# A nanobody against a Capnocytophaga helix-turn-helix protein

The target, a DNA-binding helix-turn-helix protein from Capnocytophaga (possibly just one domain): MKKYTNLEEATEKVDSVLTKIRKLRLAQQLSCEQMGDILGVDTTTYRRIENGQHRLRVETLITIAKALGTTIYSLLEEPNISHTLAEG

The starting nanobody: QVQLQESGGGLVQAGSSLRLACAATGSIISDLNVGWYRQAPGKQRGMVAIINFFGVLRYADSVKGRFTISRDNAKNTVYLQMNSLKPEDTATYYCHALRQGLSLPDDELPEYWGQGTQVTVSS

The site spans target helices bearing Lys20 to Gln28, Gln34 to Ile38, Ala65 to Leu68, and Ser74 and Leu75, along with loops at Gln29 and Gly69. The binder's CDR2 lies around the target's Lys66 to Gly69, its framework meets Gln28 and Gln29, and its CDR3 approaches Leu24. Numbering runs sequentially along each chain and follows no antibody scheme.

All structures and outcomes here are computer predictions, with binding judged by a model's score for the interface. Each candidate carries mutations to the best binder so far, called the parent sequence, and is compared with it.

## The CDR3 flank and the CDR2 contacts

The first candidate has tyrosine in place of the binder's Leu109, which only grazes the target's Lys23 and Ala27. It is inferior by the score. The ring does pack against the target's Leu24, so the contacts leave the loss unexplained.

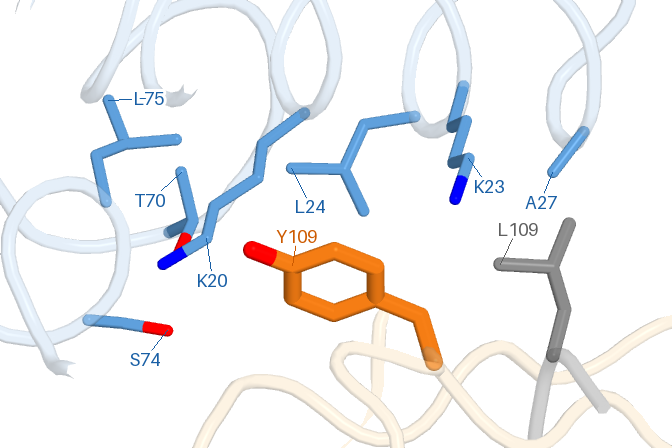
Tyrosine in place of Leu109 near the target's Lys23, Leu24 and Ala27, with the old side chain gray, the new one orange and target residues blue. The close-ups each come from a single predicted structure, whose polar contacts are dashed; the description keeps to bonds found in a majority of the models.

Next comes isoleucine in place of the binder's Asn52, which hydrogen-bonds to the target backbone at Lys66 and Ala67 and rests on Gly69. By the score this is far inferior, and the model cannot place the binder with confidence. Isoleucine has no polar side-chain group, so it probably leaves those backbone atoms without a partner.

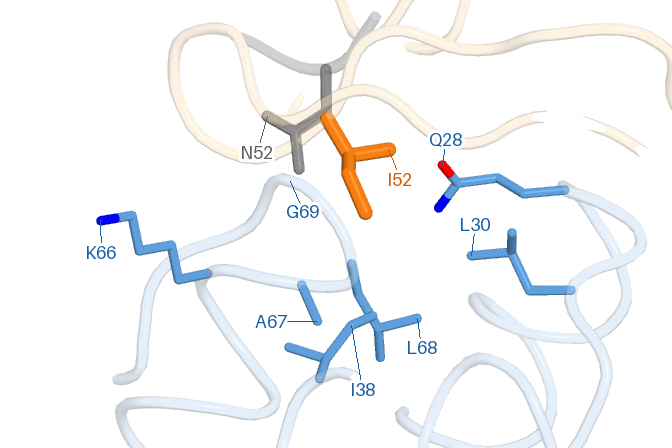
Isoleucine in place of Asn52, with the target's Lys66, Ala67 and Gly69.

One candidate combines leucine in place of Asn33, isoleucine in place of Phe54 and aspartate in place of Arg58. Asn33, in CDR1, bonds to the target backbone at Leu68 and Gly69, while Phe54 covers the target's Lys66, Gly69 and Thr70. Arg58 lies on the target's Leu30 and Ile38 and bonds to the Ala67 backbone. The result is far inferior, with no reliable pose. Lost hydrogen bonds, a lost ring or a short acid facing hydrophobic residues could each be responsible.

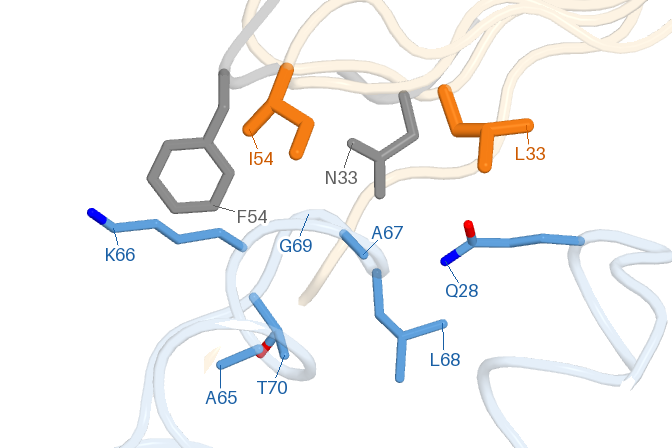
Isoleucine in place of Phe54 and leucine in place of Asn33, with the target's Lys66 to Thr70.

With asparagine in place of Gly101, a side chain appears where CDR3 brushes the target's Thr70 and Ser74. The score rates this far inferior, and the binding mode becomes uncertain. Such light contacts explain little, but the loop may need glycine's small size or backbone freedom.

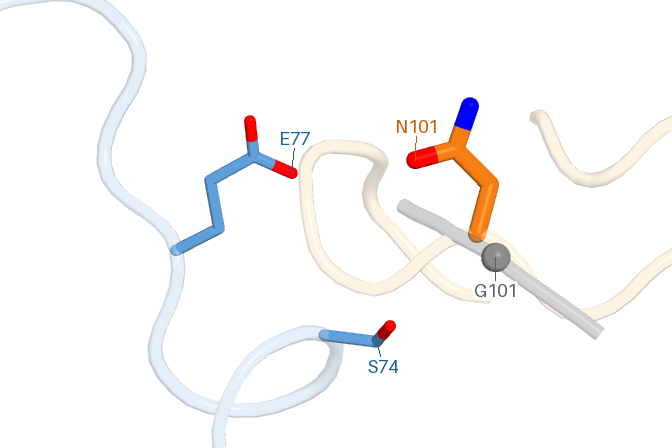
Asparagine in place of Gly101, with the target's Ser74 and Glu77.

Another candidate has lysine in place of Asn52, glutamine in place of Val56, tryptophan in place of Arg58 and arginine in place of Ser103. Besides the contacts of Asn52 and Arg58, this affects Val56's packing on the target's Lys66 and Ser103's slight touch on its Glu77. It proves far inferior and yields no trustworthy complex. Losing Asn52 might suffice, though the mutations cannot be separated.

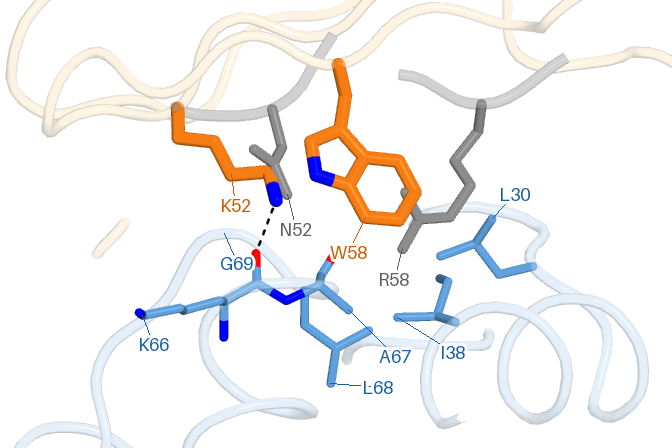
Lysine in place of Asn52 and tryptophan in place of Arg58, with the target's Leu30, Ile38 and Lys66 to Gly69.

Within CDR3, histidine in place of Gln100 comes with tyrosine in place of Gly101, isoleucine in place of Leu102 and glutamate in place of Asp106. The old residues only skim the target, at Gly69, Thr70, Thr71, Ser74 and Lys23. This candidate is far inferior by the score, and its placement is unresolved. Replacing Gly101 is a plausible cause, since that was costly alone.

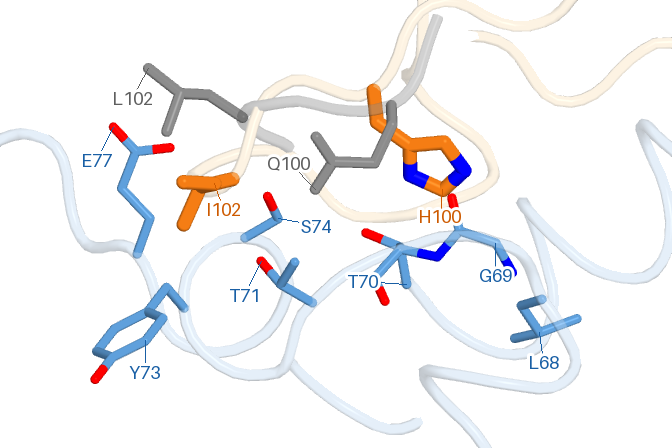
Isoleucine in place of Leu102 and histidine in place of Gln100, with the target's Gly69, Thr70, Thr71 and Ser74.

Serine in place of Asn33 and aspartate in place of Asn52 alter both asparagines that hold the target backbone. With them come phenylalanine in place of Leu98, which packs on the target's Leu24 and Gln28, and leucine in place of Asp106, which grazes its Lys23. The combination is far inferior, without a dependable pose. Aspartate has asparagine's shape but normally cannot donate a side-chain hydrogen bond to a backbone carbonyl, one possible cause among several.

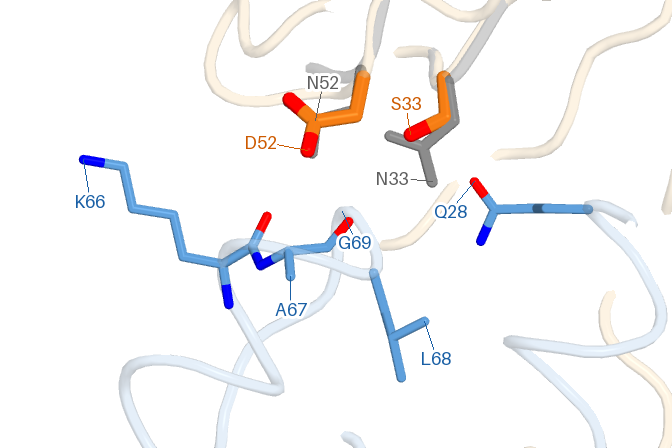
Aspartate in place of Asn52 and serine in place of Asn33, with the target's Lys66 to Gly69.

## CDR3 and the surface around the target's Leu24

The binder now receives glycine in place of Ser103, valine in place of Asp106, tyrosine in place of Leu109 and serine in place of Pro110. The first three old residues lightly touch the target's Glu77, Lys23 and Ala27, and Pro110 has no lasting contact. This candidate is superior by the score and becomes the parent sequence.

Val106 packs against the target's Lys20, Leu24 and Leu75, and Tyr109 against Leu24 and Ala27. Gly103 just reaches the target's Ser74, while Ser110 stays clear. Valine plausibly suits this patch of leucines and lysine methylenes better than an acid does, but no mutation is isolated as the cause. Tyr109, unfavorable alone, is carried forward in this new setting.

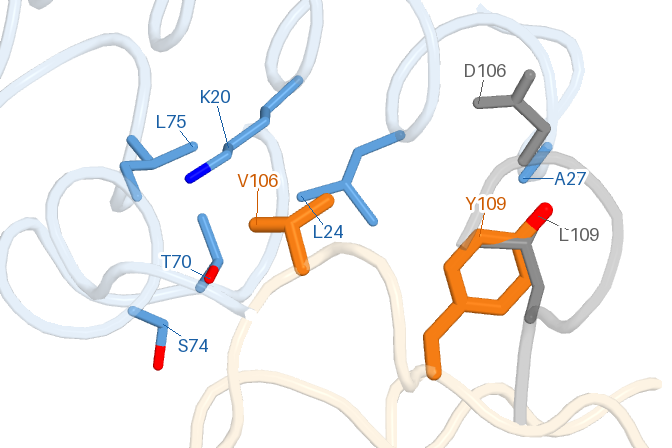
Valine in place of Asp106 and tyrosine in place of Leu109, with the target's Lys20, Leu24, Ala27 and Leu75.

At the base of CDR3, the next mutation is asparagine in place of His96, which has a glancing contact with the target's Ala27. The score finds it inferior. Asn96 makes no consistent target contact. So little is lost directly that histidine may matter more for supporting the loop.

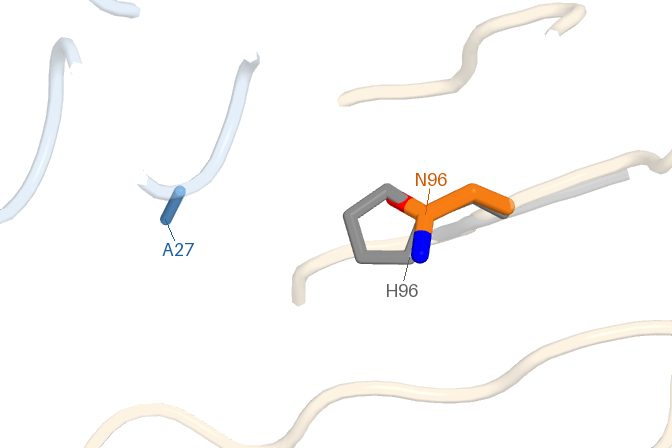
Asparagine in place of His96, with the target's Ala27.

## Around the target's Gly69 and Thr70

Tryptophan in place of Asn52 puts a large ring where the binder bonds to the target backbone at Lys66 and Ala67. It is far inferior by the score, and no convincing pose emerges. Together with the other substitutions here, this suggests a need for both the compactness and the hydrogen bonding of asparagine.

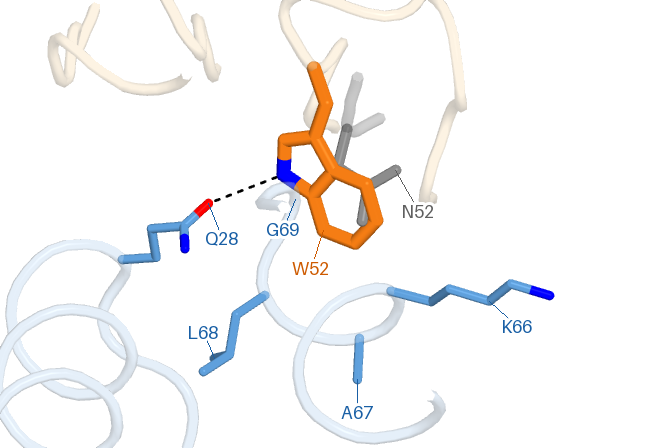
Tryptophan in place of Asn52, with the target's Lys66 to Gly69.

Tyrosine in place of Phe54 adds a hydroxyl to the binder ring lying on the target's Lys66, Gly69 and Thr70. The candidate is about level with the parent sequence, which is retained. Tyr54 keeps that packing and bonds to the Thr70 backbone. Elsewhere, the binder's Gly101 gains a backbone hydrogen bond to the target's Ser74 and Tyr109 packs on Lys23, while Pro105 leaves the target's Pro79. The new bonds may only repay the cost of displacing water.

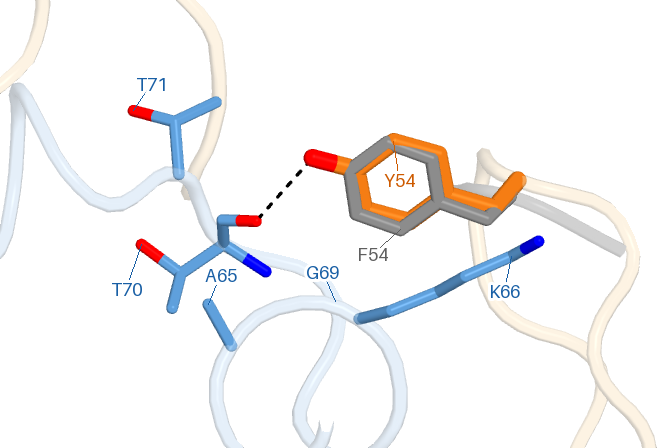
Tyrosine in place of Phe54, with the target's Lys66, Gly69 and Thr70.

A broader change brings lysine in place of Ile50, valine in place of Phe54, glutamate in place of Leu102 and tyrosine in place of Leu104. Ile50 packs on the target's Leu30, and Phe54 on Lys66, Gly69 and Thr70. Leu102 grazes the target's Ser74, to which the Leu104 backbone bonds. The candidate comes out far inferior, its pose in doubt. A charge against Leu30 and the missing ring are both reasonable suspects.

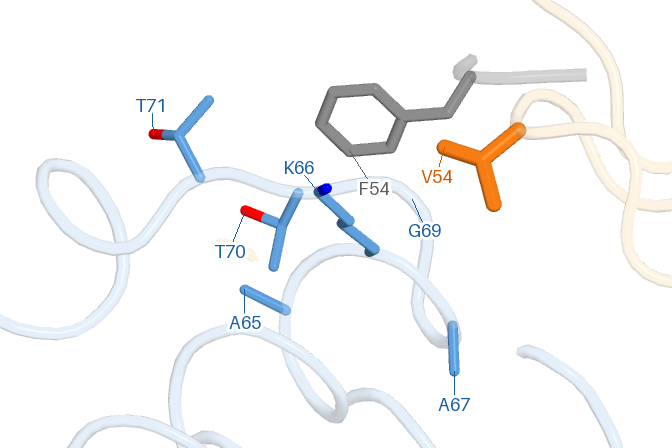
Valine in place of Phe54, with the target's Lys66, Gly69 and Thr70.

Serine in place of Gln100 shortens a binder residue that now packs on the target's Leu24 and hydrogen-bonds to Thr70. The score is essentially unchanged, and the parent sequence stays. Ser100 keeps a bond to Thr70 but loses the packing, suggesting that glutamine's contact with Leu24 is worth little.

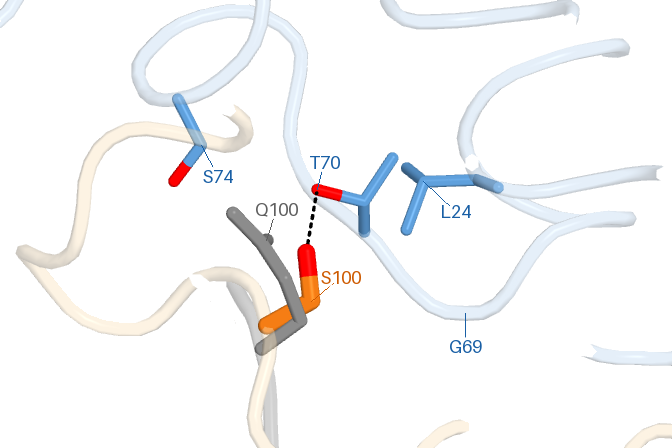
Serine in place of Gln100, with the target's Leu24 and Thr70.

## The target's Leu30 and Leu24 patches

The next candidate has valine in place of Ile29, phenylalanine in place of Arg58 and serine in place of Pro105. Ile29 makes no regular target contact. Arg58 here lies across the target's Leu30, Gln34 and Ile38, bonding to the Gln34 backbone, and Pro105 packs on the target's Glu77 and Pro79. By the score the candidate is superior, and all three mutations enter the parent sequence.

Phe58 gives up the hydrogen bond but packs on the target's Leu30, Gln34, Ile38 and Ala67. Val29 remains out of contact, and Ser105 touches only lightly. Backbone hydrogen bonds appear from the binder's Arg45 and Met47 to the target's Gln29, and from Tyr59 to Gln34. A neutral ring probably suits this largely nonpolar patch, although it is not tested alone.

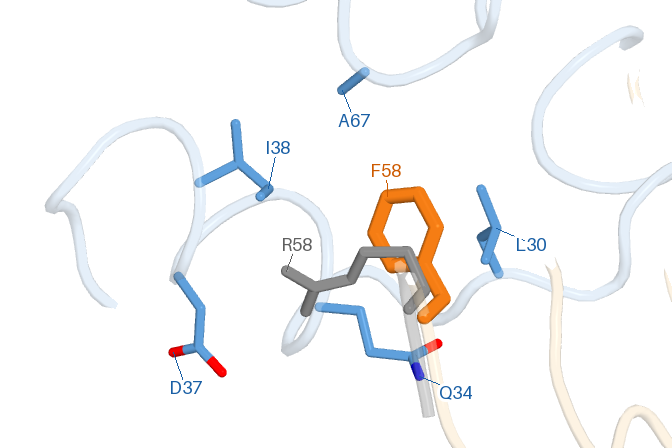
Phenylalanine in place of Arg58, with the target's Leu30, Gln34, Ile38 and Ala67.

Leucine in place of Gln100 changes a residue that, in this parent sequence, only skims the target's Leu24, Gly69, Thr70 and Ser74. The score marks it as superior, and it is carried forward. Leu100 packs on Leu24 and Thr70, and the binder's Asn33 gains a hydrogen bond to the target's Gln28. Since glutamine and serine perform alike, nonpolar bulk seems to be what adds value here.

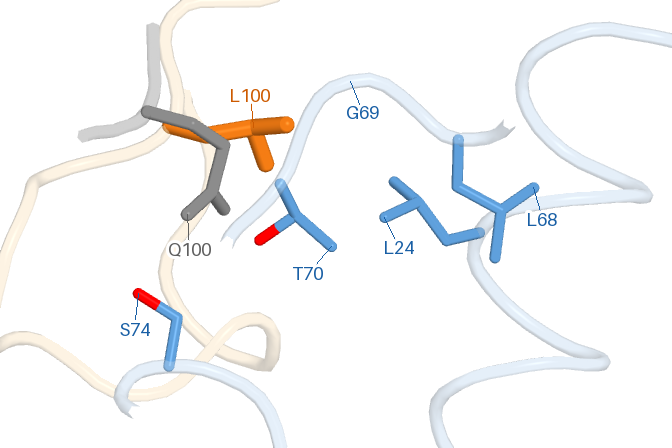
Leucine in place of Gln100, with the target's Leu24 and Thr70.

Isoleucine in place of Val56 is then joined by tryptophan in place of Phe58 and arginine in place of Tyr109. Val56 packs on the target's Lys66, Phe58 on the Leu30 patch and Tyr109 on Lys23. This set is inferior by the score and is not kept.

Ile56 and Trp58 preserve the packing, and Trp58 adds a bond to the target's Ala67 backbone. Arg109, however, loses contact, as do the binder's Leu100 with Thr70, Leu104 with Ser74 and Ser105 with Glu77. Repulsion between Arg109 and the target's Lys23 may unsettle CDR3, but the other mutations could contribute.

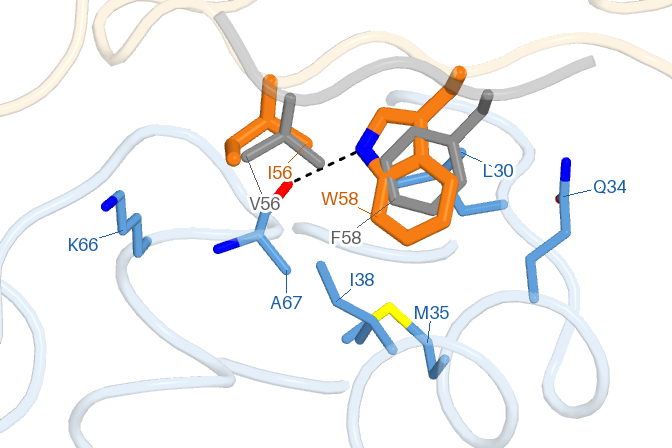
Tryptophan in place of Phe58 and isoleucine in place of Val56, with the target's Leu30, Ile38, Lys66 and Ala67.

## The whole interface

The best design is the candidate that introduces Leu100, which also carries Val29, Phe58, Gly103, Ser105, Val106, Tyr109 and Ser110. It is far superior to the starting nanobody by the score, and its interface is predicted with confidence.

Its sequence: QVQLQESGGGLVQAGSSLRLACAATGSIVSDLNVGWYRQAPGKQRGMVAIINFFGVLFYADSVKGRFTISRDNAKNTVYLQMNSLKPEDTATYYCHALRLGLGLSVDEYSEYWGQGTQVTVSS

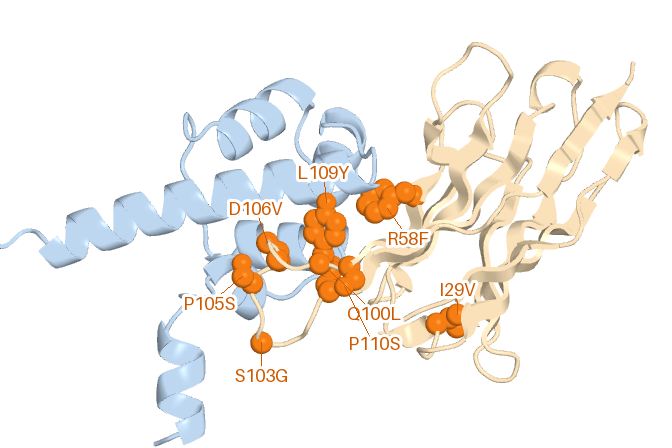
The final complex, with the target pale blue, the binder pale orange and side chains that differ from the start as orange spheres.

The predictions favor a binder with compact amides facing the target backbone from Lys66 to Gly69. The evidence is clearest for Asn52, while Asn33 is only changed in combination. Beside them, binder position 54 accepts phenylalanine or tyrosine. The binder's Tyr37 and the backbone of Arg45 and Met47 hold the target's Gln28 and Gln29.

On either side, the predictions favor nonpolar side chains: the binder's Ile50 and Phe58 at the target's Leu30, and Leu100 and Val106 at its Leu24. Of these, only Leu100 shows a benefit on its own. The binder's Asp107 forms a modelled salt bridge with the target's Lys23, where Tyr109 also packs.

For predicted binding, the changes to avoid are replacing the binder's Asn52, Gly101 or His96. More tentatively, the results argue against losing the ring at position 54 or placing a positive charge at 50 or 109.